Client: My target is an HTH IS408-type domain-containing protein from Actinomycetes: MVRKIQAKLVLRLRAQGLSGRAIARSQGMSRRSVSDVLDAARAVGVGWDDVAGKTDGEVYALLFPGRGERESVYEQPDWARVHRELARVGVTLRILHGEYADGCRRTGKPHMGYDRFCKLYAAYVQKLA

My starting nanobody is: EVQLLESGGGLVQPGGSLRLSCAASGRDLSNYAMAWFRQAPGKERELVSEIEDDGDTDYADSVKGRFTISRDNSKNTLYLQMNSLKPEDTAVYYCNAATWSGGKLTQYWGQGTLVTVSS

Backbone model:
């Protein structure tokens, strides 16, 4: 899976003359992920000069429309509550994800998986710092 | 004038084989990445396979083990050998050549060749 910070970087490195294999090796990416970026760029018709002034998020959205939409489909957890509840003895992210998922099922709404839940919670905590 | 001309498409039974060719003219494309894309009716165009100027290849999961991309730089021609064809391979197949030199994407598309896999 191509991460948001990788899309712009791949285009920059390819413009500098690195092969797709060299980009993958130097950046710790799979060769498929590098190809995904370059193929999306062909489909949209953009090179480095077209995206140099854009943020990583803007470039990602340009190349991969709908991936952000998929993330936004999910009912968002109450991260402030999750953070408060984790301070209580015996409360884990697994338990809190389970409660979140059960709530979504009762209301017929889609929910994110545990791995995504943990990643987004970590991002929430990082913003509090 | 750079032009890409695909050929080799046609009607074939499931399990059959076809070989697509893409003859390039107007410029030596040895330093370009080349690729095959396909588009089935009502669907978005998707990558099938690519071959870089250094010979590195990649394939969509749906065609791995069945399709083989190759190029002959002396003839300025790209090939796709398609074996064990399935009805879901039915699409118009497009040749693409691309380079990112100078920070600009320079690319060319062929007009496509139809592949129909049907009983």
């Amino acid at each position: 899976m191509v991460r948001k910070i990788q899309a712009k970087l791949v285009l920059r490195l390819r413009a500098q003359g690195l092969s797709g294999r060299a980009i993958a090796r130097s950046q710790g990416m799979s060769r498929r992920s590098v190809s995904d970026v370059l193929d999306a760029a062909r489909a949209v018709g953009v090179g480095w000069d077209d995206v140099a002034g854009k943020t990583d998020g803007e470039v990602y959205a340009l190349l991969f429309p709908g991936r952000g939409e998929r993330e936004s489909v999910y009912e968002q957890p109450d991260w402030a509550r999750v953070h408060r509840e984790l301070a209580r003895v015996g409360v884990t992210l697994r338990i809190l994800h389970g409660e979140y998922a059960d709530g979504c099922r009762r209301t017929g709404k889609p929910h994110m998986g545990y791995d995504r839940f943990c990643k987004l919670y970590a991002a929430y905590v990082q913003k509090l710092a | 004038e750079v032009q890409l001309l695909e050929s080799g498409g046609g009607l074939v039974q499931p399990g059959g084989s076809l070989r697509l060719s893409c003859a390039a003219s107007g410029r030596d494309l040895s330093n370009y990445a080349m690729a095959w894309f396909r588009q089935a009716p009502g669907k978005e165009r998707e990558l099938v396979s690519e071959i870089e100027d250094d010979g590195d290849t990649d394939y969509a999961d749906s065609v791995k083990g069945r399709f083989t991309i190759s190029r002959d730089n002396s003839k300025n021609t790209l090939y796709l050998q398609m074996n064990s064809l399935k009805p879901e391979d039915t699409a118009v197949y497009y040749c693409n050549a691309a380079t990112w030199s100078g920070g600009k994407l320079t690319q060319y598309w062929g007009q496509g060749t139809l592949v129909t896999v049907s009983s």

How does it sit?

Consultant: All structures and binding effects here are computed, not measured. Numbering is sequential along each chain, rather than by an antibody scheme.

The nanobody covers a largely helical, arginine-rich surface. In CDR2, E50 forms salt bridges with target R31 and R42, E52 with R14 and R31, D56 with R21 and R31, and D58 with R32. In CDR3, W100 rests against target R14, L38 and R42, while G103 hydrogen-bonds to the backbones of target W48 and D49. This design is our first reference, the best so far.

Client: Is E50Q with W100F a predicted upgrade or downgrade for binding?

Consultant: A large downgrade, with no reliable pose. Glutamine removes the charge facing target R31 and R42, and phenylalanine shrinks the ring against target L38. Either swap could be responsible.

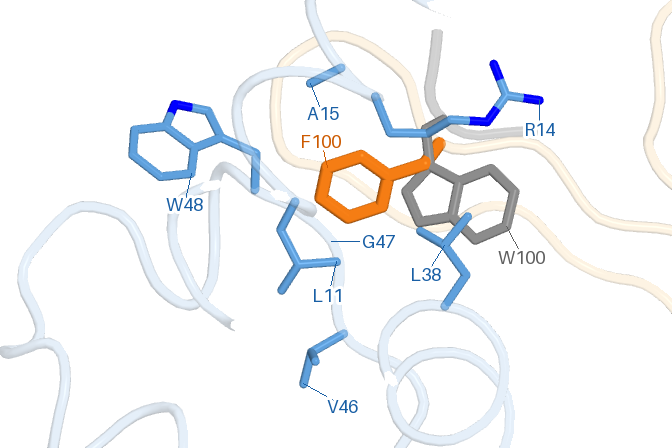
W100F overlaid on the reference pose near target R14 and L38, with the old side chain gray, the new orange and the target blue. Dashes in these pictures mark polar contacts in a single prediction; the discussion ignores those that don't recur across predictions.

Client: Is D54E with L105E predicted to bind less well than the reference?

Consultant: Yes, far less well, and its placement is uncertain. D54 only grazes target S19, while L105 lies against target G45 and V46, an uncharged patch that may resist a carboxylate.

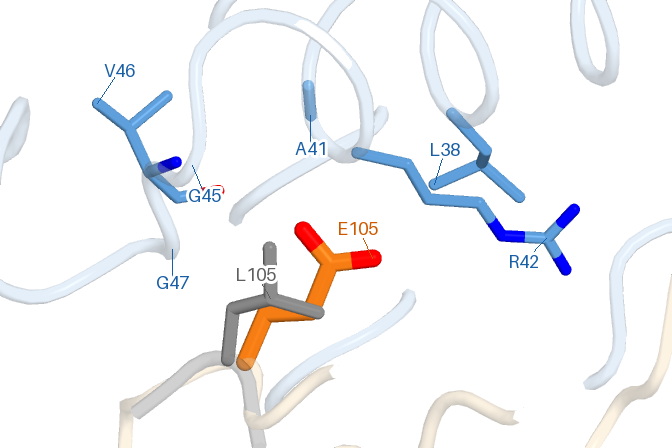
L105E overlaid on the reference pose beside target G45 and V46.

Client: Would you label E52Q with A98Y a predicted gain, loss or neutral?

Consultant: A large loss, without a dependable pose. Glutamine cannot keep E52's salt bridges to target R14 and R31, and tyrosine may crowd target R42 where alanine fits.

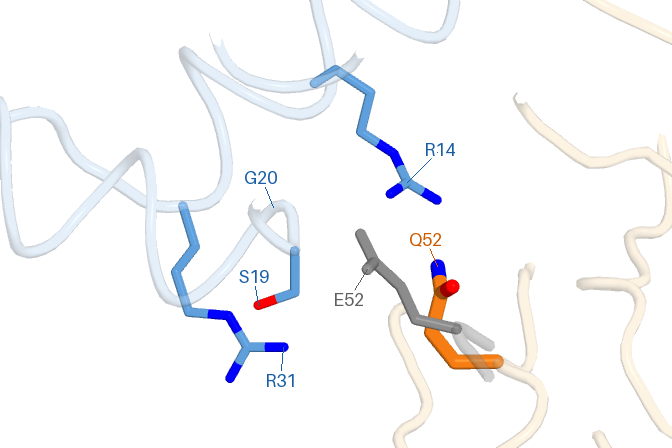
E52Q near target R14, G20 and R31.

Client: What happens to predicted affinity with A33L and Y59R?

Consultant: It rises, so this variant becomes the reference. In CDR1, L33 keeps alanine's light touch on target R14 and R42 and also reaches L38. Position 59 still bonds to target R32 through its backbone. W100 gains contact with target A41 and a hydrogen bond to V46's backbone. Leucine may help seat that ring, though neither swap is isolated.

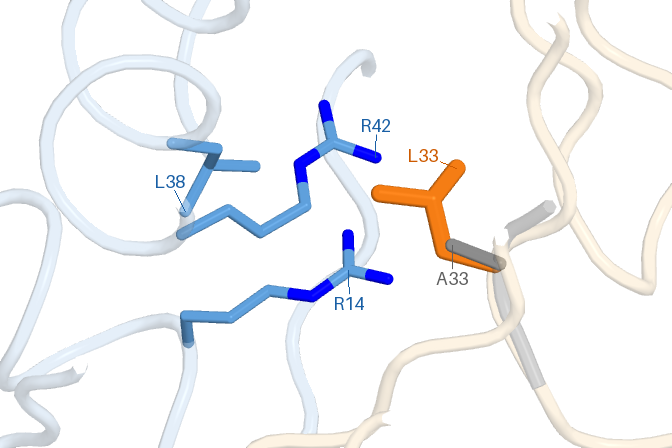
A33L near target R14, L38 and R42.

Client: Is D56Q with G103A an upgrade or a downgrade?

Consultant: A large predicted downgrade. Q56 hydrogen-bonds to target R21 but gives up the salt bridges to R21 and R31, and binder E50 also loses its bridge to R31. A103 keeps the backbone bonds and adds packing against target W48, so the missing charge seems the likelier cause.

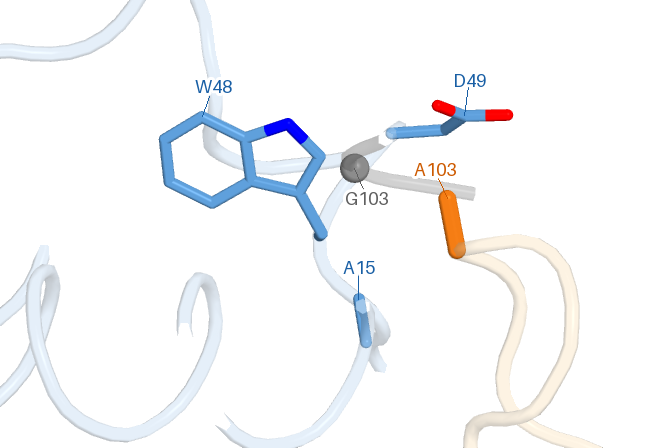
G103A beside target A15, W48 and D49.

Client: Should I expect A35L with S101T to bind less well?

Consultant: Yes, the prediction is much worse, with no settled pose. Binder A35 just reaches target R42, and S101 brushes target A15. Leucine may need more room than position 35 offers.

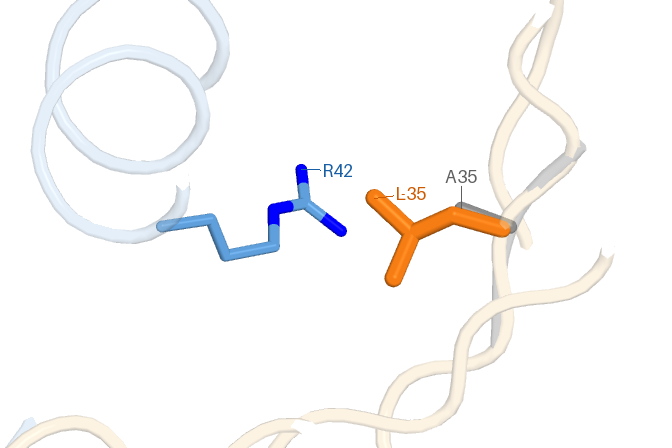
A35L overlaid on the reference pose near target R42.

Client: Gain, loss or neutral for D58Q, K104R and L105Q?

Consultant: A predicted gain, and all three swaps carry forward. Q105 lies against target G45 and V46 as leucine does, position 104 stays marginal to target D49, and G102 gains a backbone bond with target A15. Yet position 58 loses its bonds to target R32 and S35, E50 its bonds to target R31 and S35, and D61 its bridge to target R32. The contacts don't readily explain the improvement.

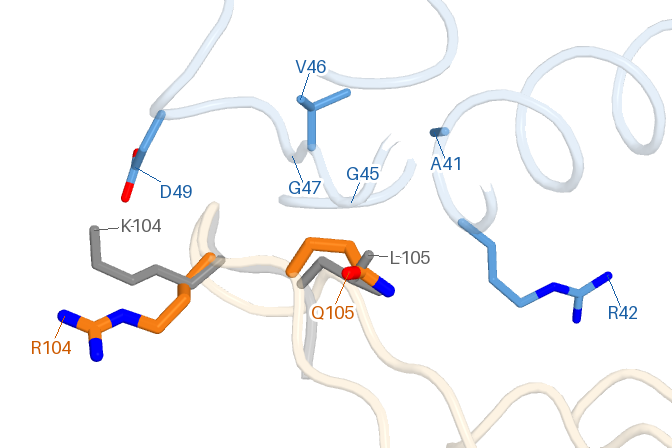
L105Q and K104R near target G45, V46 and D49.

Client: What do E52W and N96D do to modelled affinity?

Consultant: It falls sharply, and no convincing pose emerges. N96 hardly meets target R42, whereas E52 bridges target R14 and R31. A bulky, neutral ring probably suits that charged site poorly.

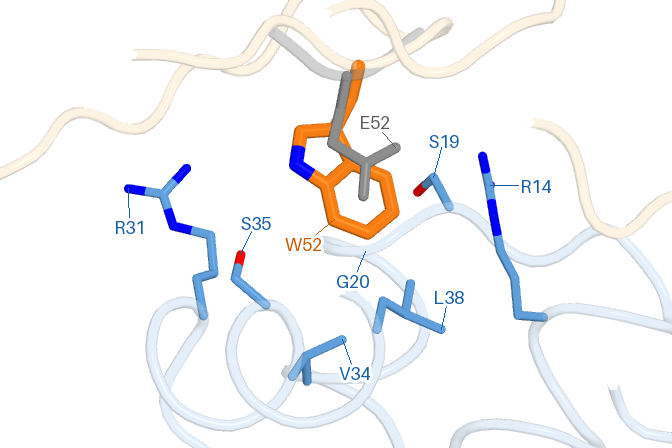
E52W among target R14, G20, R31 and L38.

Client: Upgrade or downgrade for D54K, D56N and Q105L?

Consultant: A predicted downgrade. K54 loses aspartate's hydrogen bond to target S19, and N56 trades salt bridges with target R21 and R31 for a hydrogen bond to R21. E52's bridge to target R31 and G102's bond to target A15 also go, despite new contacts elsewhere. L105 packs much like glutamine, so I suspect the less acidic CDR2.

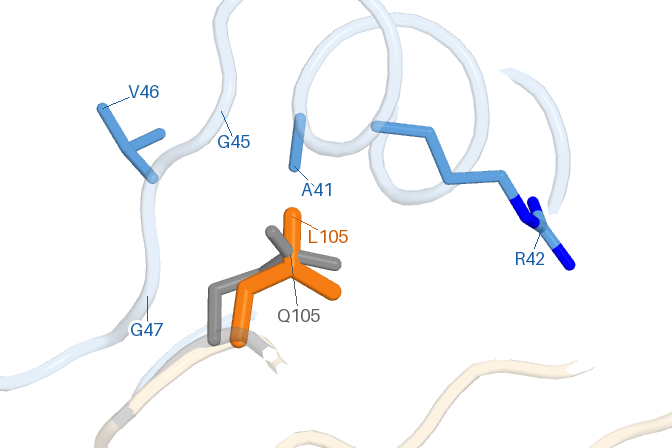
Q105L beside target G45, V46 and G47.

Client: Is D56E with A98L expected to bind less well than the reference?

Consultant: Yes, much less well. E56 keeps the bridge to target R21 but merely rests against R31. L98 packs against target R42, while Q107 loses its bond to that residue's backbone and G102 its bond to target A15. New hydrogen bonds from D54 and Q105 don't compensate. The longer acid or the added bulk may shift the fit.

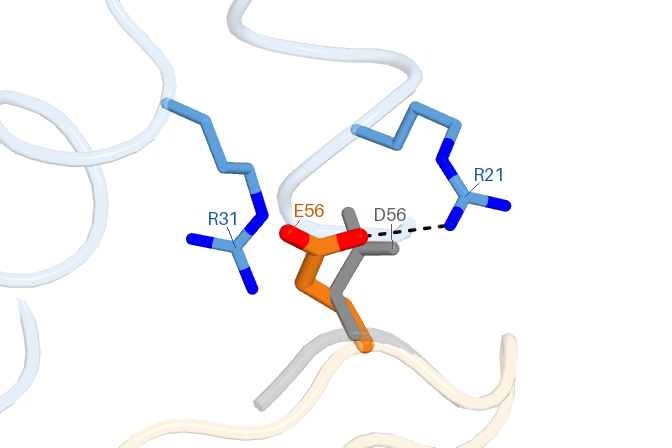
D56E with target R21 and R31.

Client: How would you label L33I, Q58Y and Q107L?

Consultant: A large predicted loss, with no trustworthy placement. L33 and Q58 touch the target only lightly, while Q107 hydrogen-bonds to target R42's backbone. Leucine's side chain cannot do that, which may contribute.

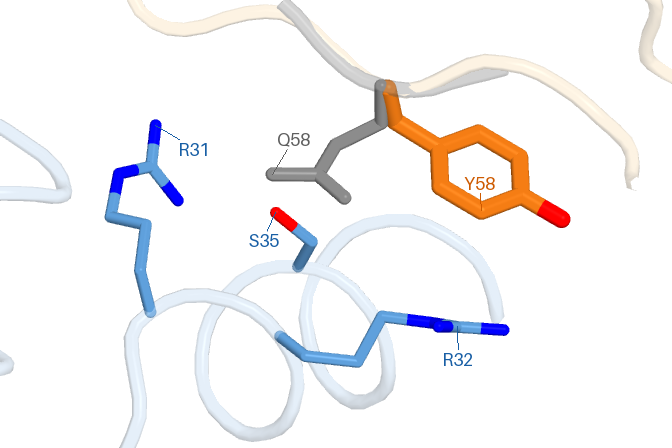
Q58Y overlaid on the reference pose near target R31, R32 and S35.

Client: Where does predicted affinity go with A35F and R104L?

Consultant: Steeply down, leaving the pose unresolved. A35 and R104 only skim target R42 and D49, respectively. Crowding at position 35 is again plausible.

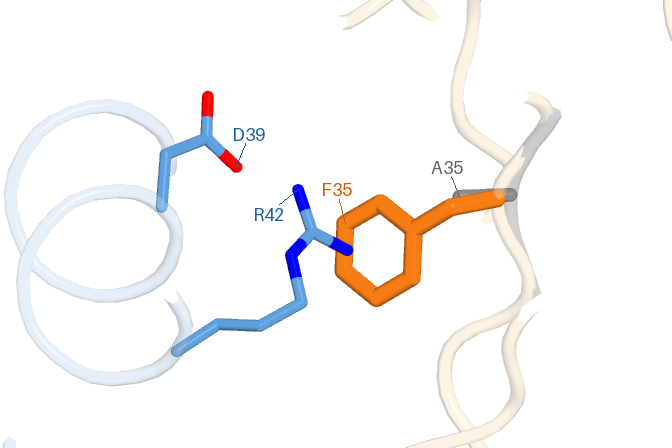
A35F overlaid on the reference pose near target D39 and R42.

Client: Is L33D with A35Q an upgrade or a downgrade?

Consultant: A large predicted downgrade, without a reliable pose. An acid near target R14 and R42 sounds attractive, but position 33 may prefer a nonpolar side chain, and glutamine again enlarges position 35.

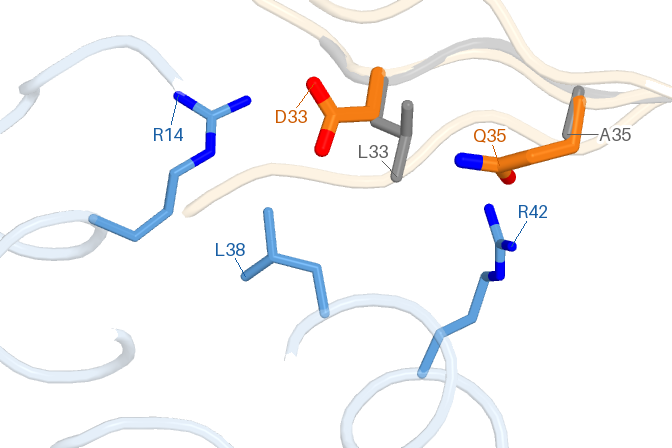
L33D and A35Q overlaid on the reference pose near target R14, L38 and R42.

Client: Does the L33P, N96D and S101N variant bind less well in the predictions?

Consultant: Yes, far less well, with no clear docking position. The replaced residues make only glancing contact with target R14, R42 or A15, which explains little. Proline might distort CDR1's backbone.

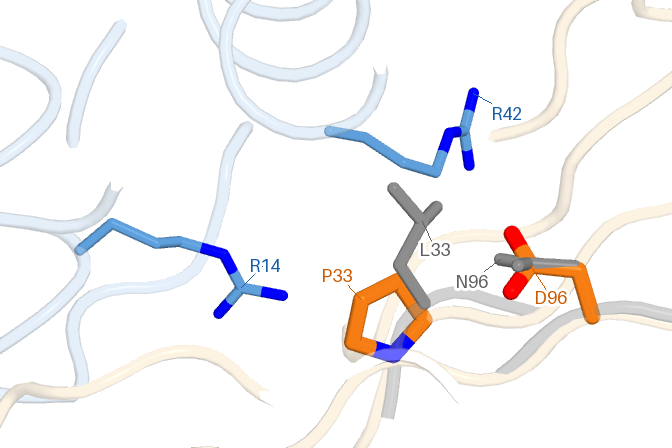
L33P and N96D overlaid on the reference pose near target R14 and R42.

Client: Gain, loss or neutral for D53N, T99S and S101M?

Consultant: A predicted gain, making this the reference. Positions 53 and 99 have no lasting target contact before or after. Where serine brushes target A15, the longer M101 packs against target G17, and Q105 now also meets target G47. Methionine is the plausible contributor, but its effect isn't isolated.

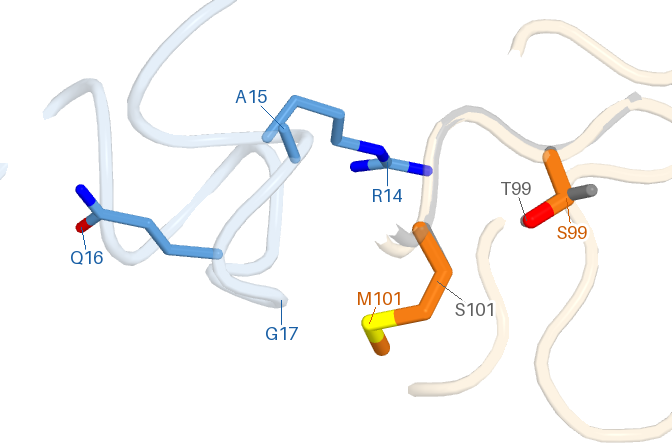
S101M and T99S near target A15, Q16 and G17.

Client: What happens to computed affinity with L33I, W100F and R104K?

Consultant: It falls. Positions 33 and 104 remain peripheral. F100 keeps tryptophan's packing partners and adds target L11, but lacks the ring NH to bond with target V46's backbone. Q105 also loses target G47, while D54 gains a bond to target S19. The missing V46 bond may matter most.

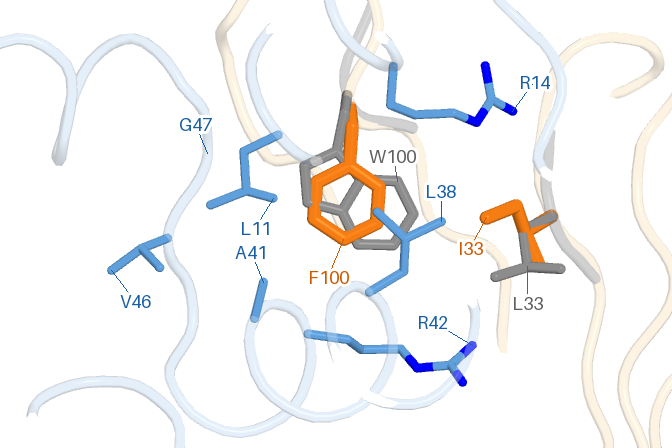
W100F and L33I among target L11, R14, L38 and V46.

Client: Which design comes out best overall?

Consultant: The one carrying A33L, D53N, D58Q, Y59R, T99S, S101M, K104R and L105Q. It is predicted to bind far better than the start, with a confidently modelled interface.

Its sequence is: EVQLLESGGGLVQPGGSLRLSCAASGRDLSNYLMAWFRQAPGKERELVSEIENDGDTQRADSVKGRFTISRDNSKNTLYLQMNSLKPEDTAVYYCNAASWMGGRQTQYWGQGTLVTVSS

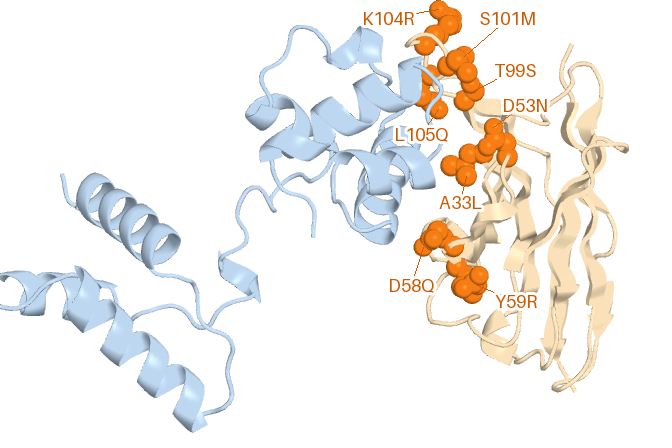
The final complex, with the target pale blue, the binder pale orange and side chains that differ from the start as orange spheres.

Client: So what does this target want from a binder?

Consultant: The predictions favor acids facing its arginines: E50 for target R42, E52 for R14 and R31, D54 for R21, and the short D56 for R21 and R31. Salt bridges to target R32 appear dispensable.

In CDR3, they favor tryptophan at 100 for packing and hydrogen bonding, methionine at 101, backbone bonds from G102 and G103, an uncharged residue at 105, and glutamine at 107, which joins framework F37 against target R42.

They disfavor variants that neutralize the acids at binder positions 50, 52 or 56, enlarge A35 or A98, or put aspartate or proline at 33. Because the swaps come in groups, each single-position preference remains an inference.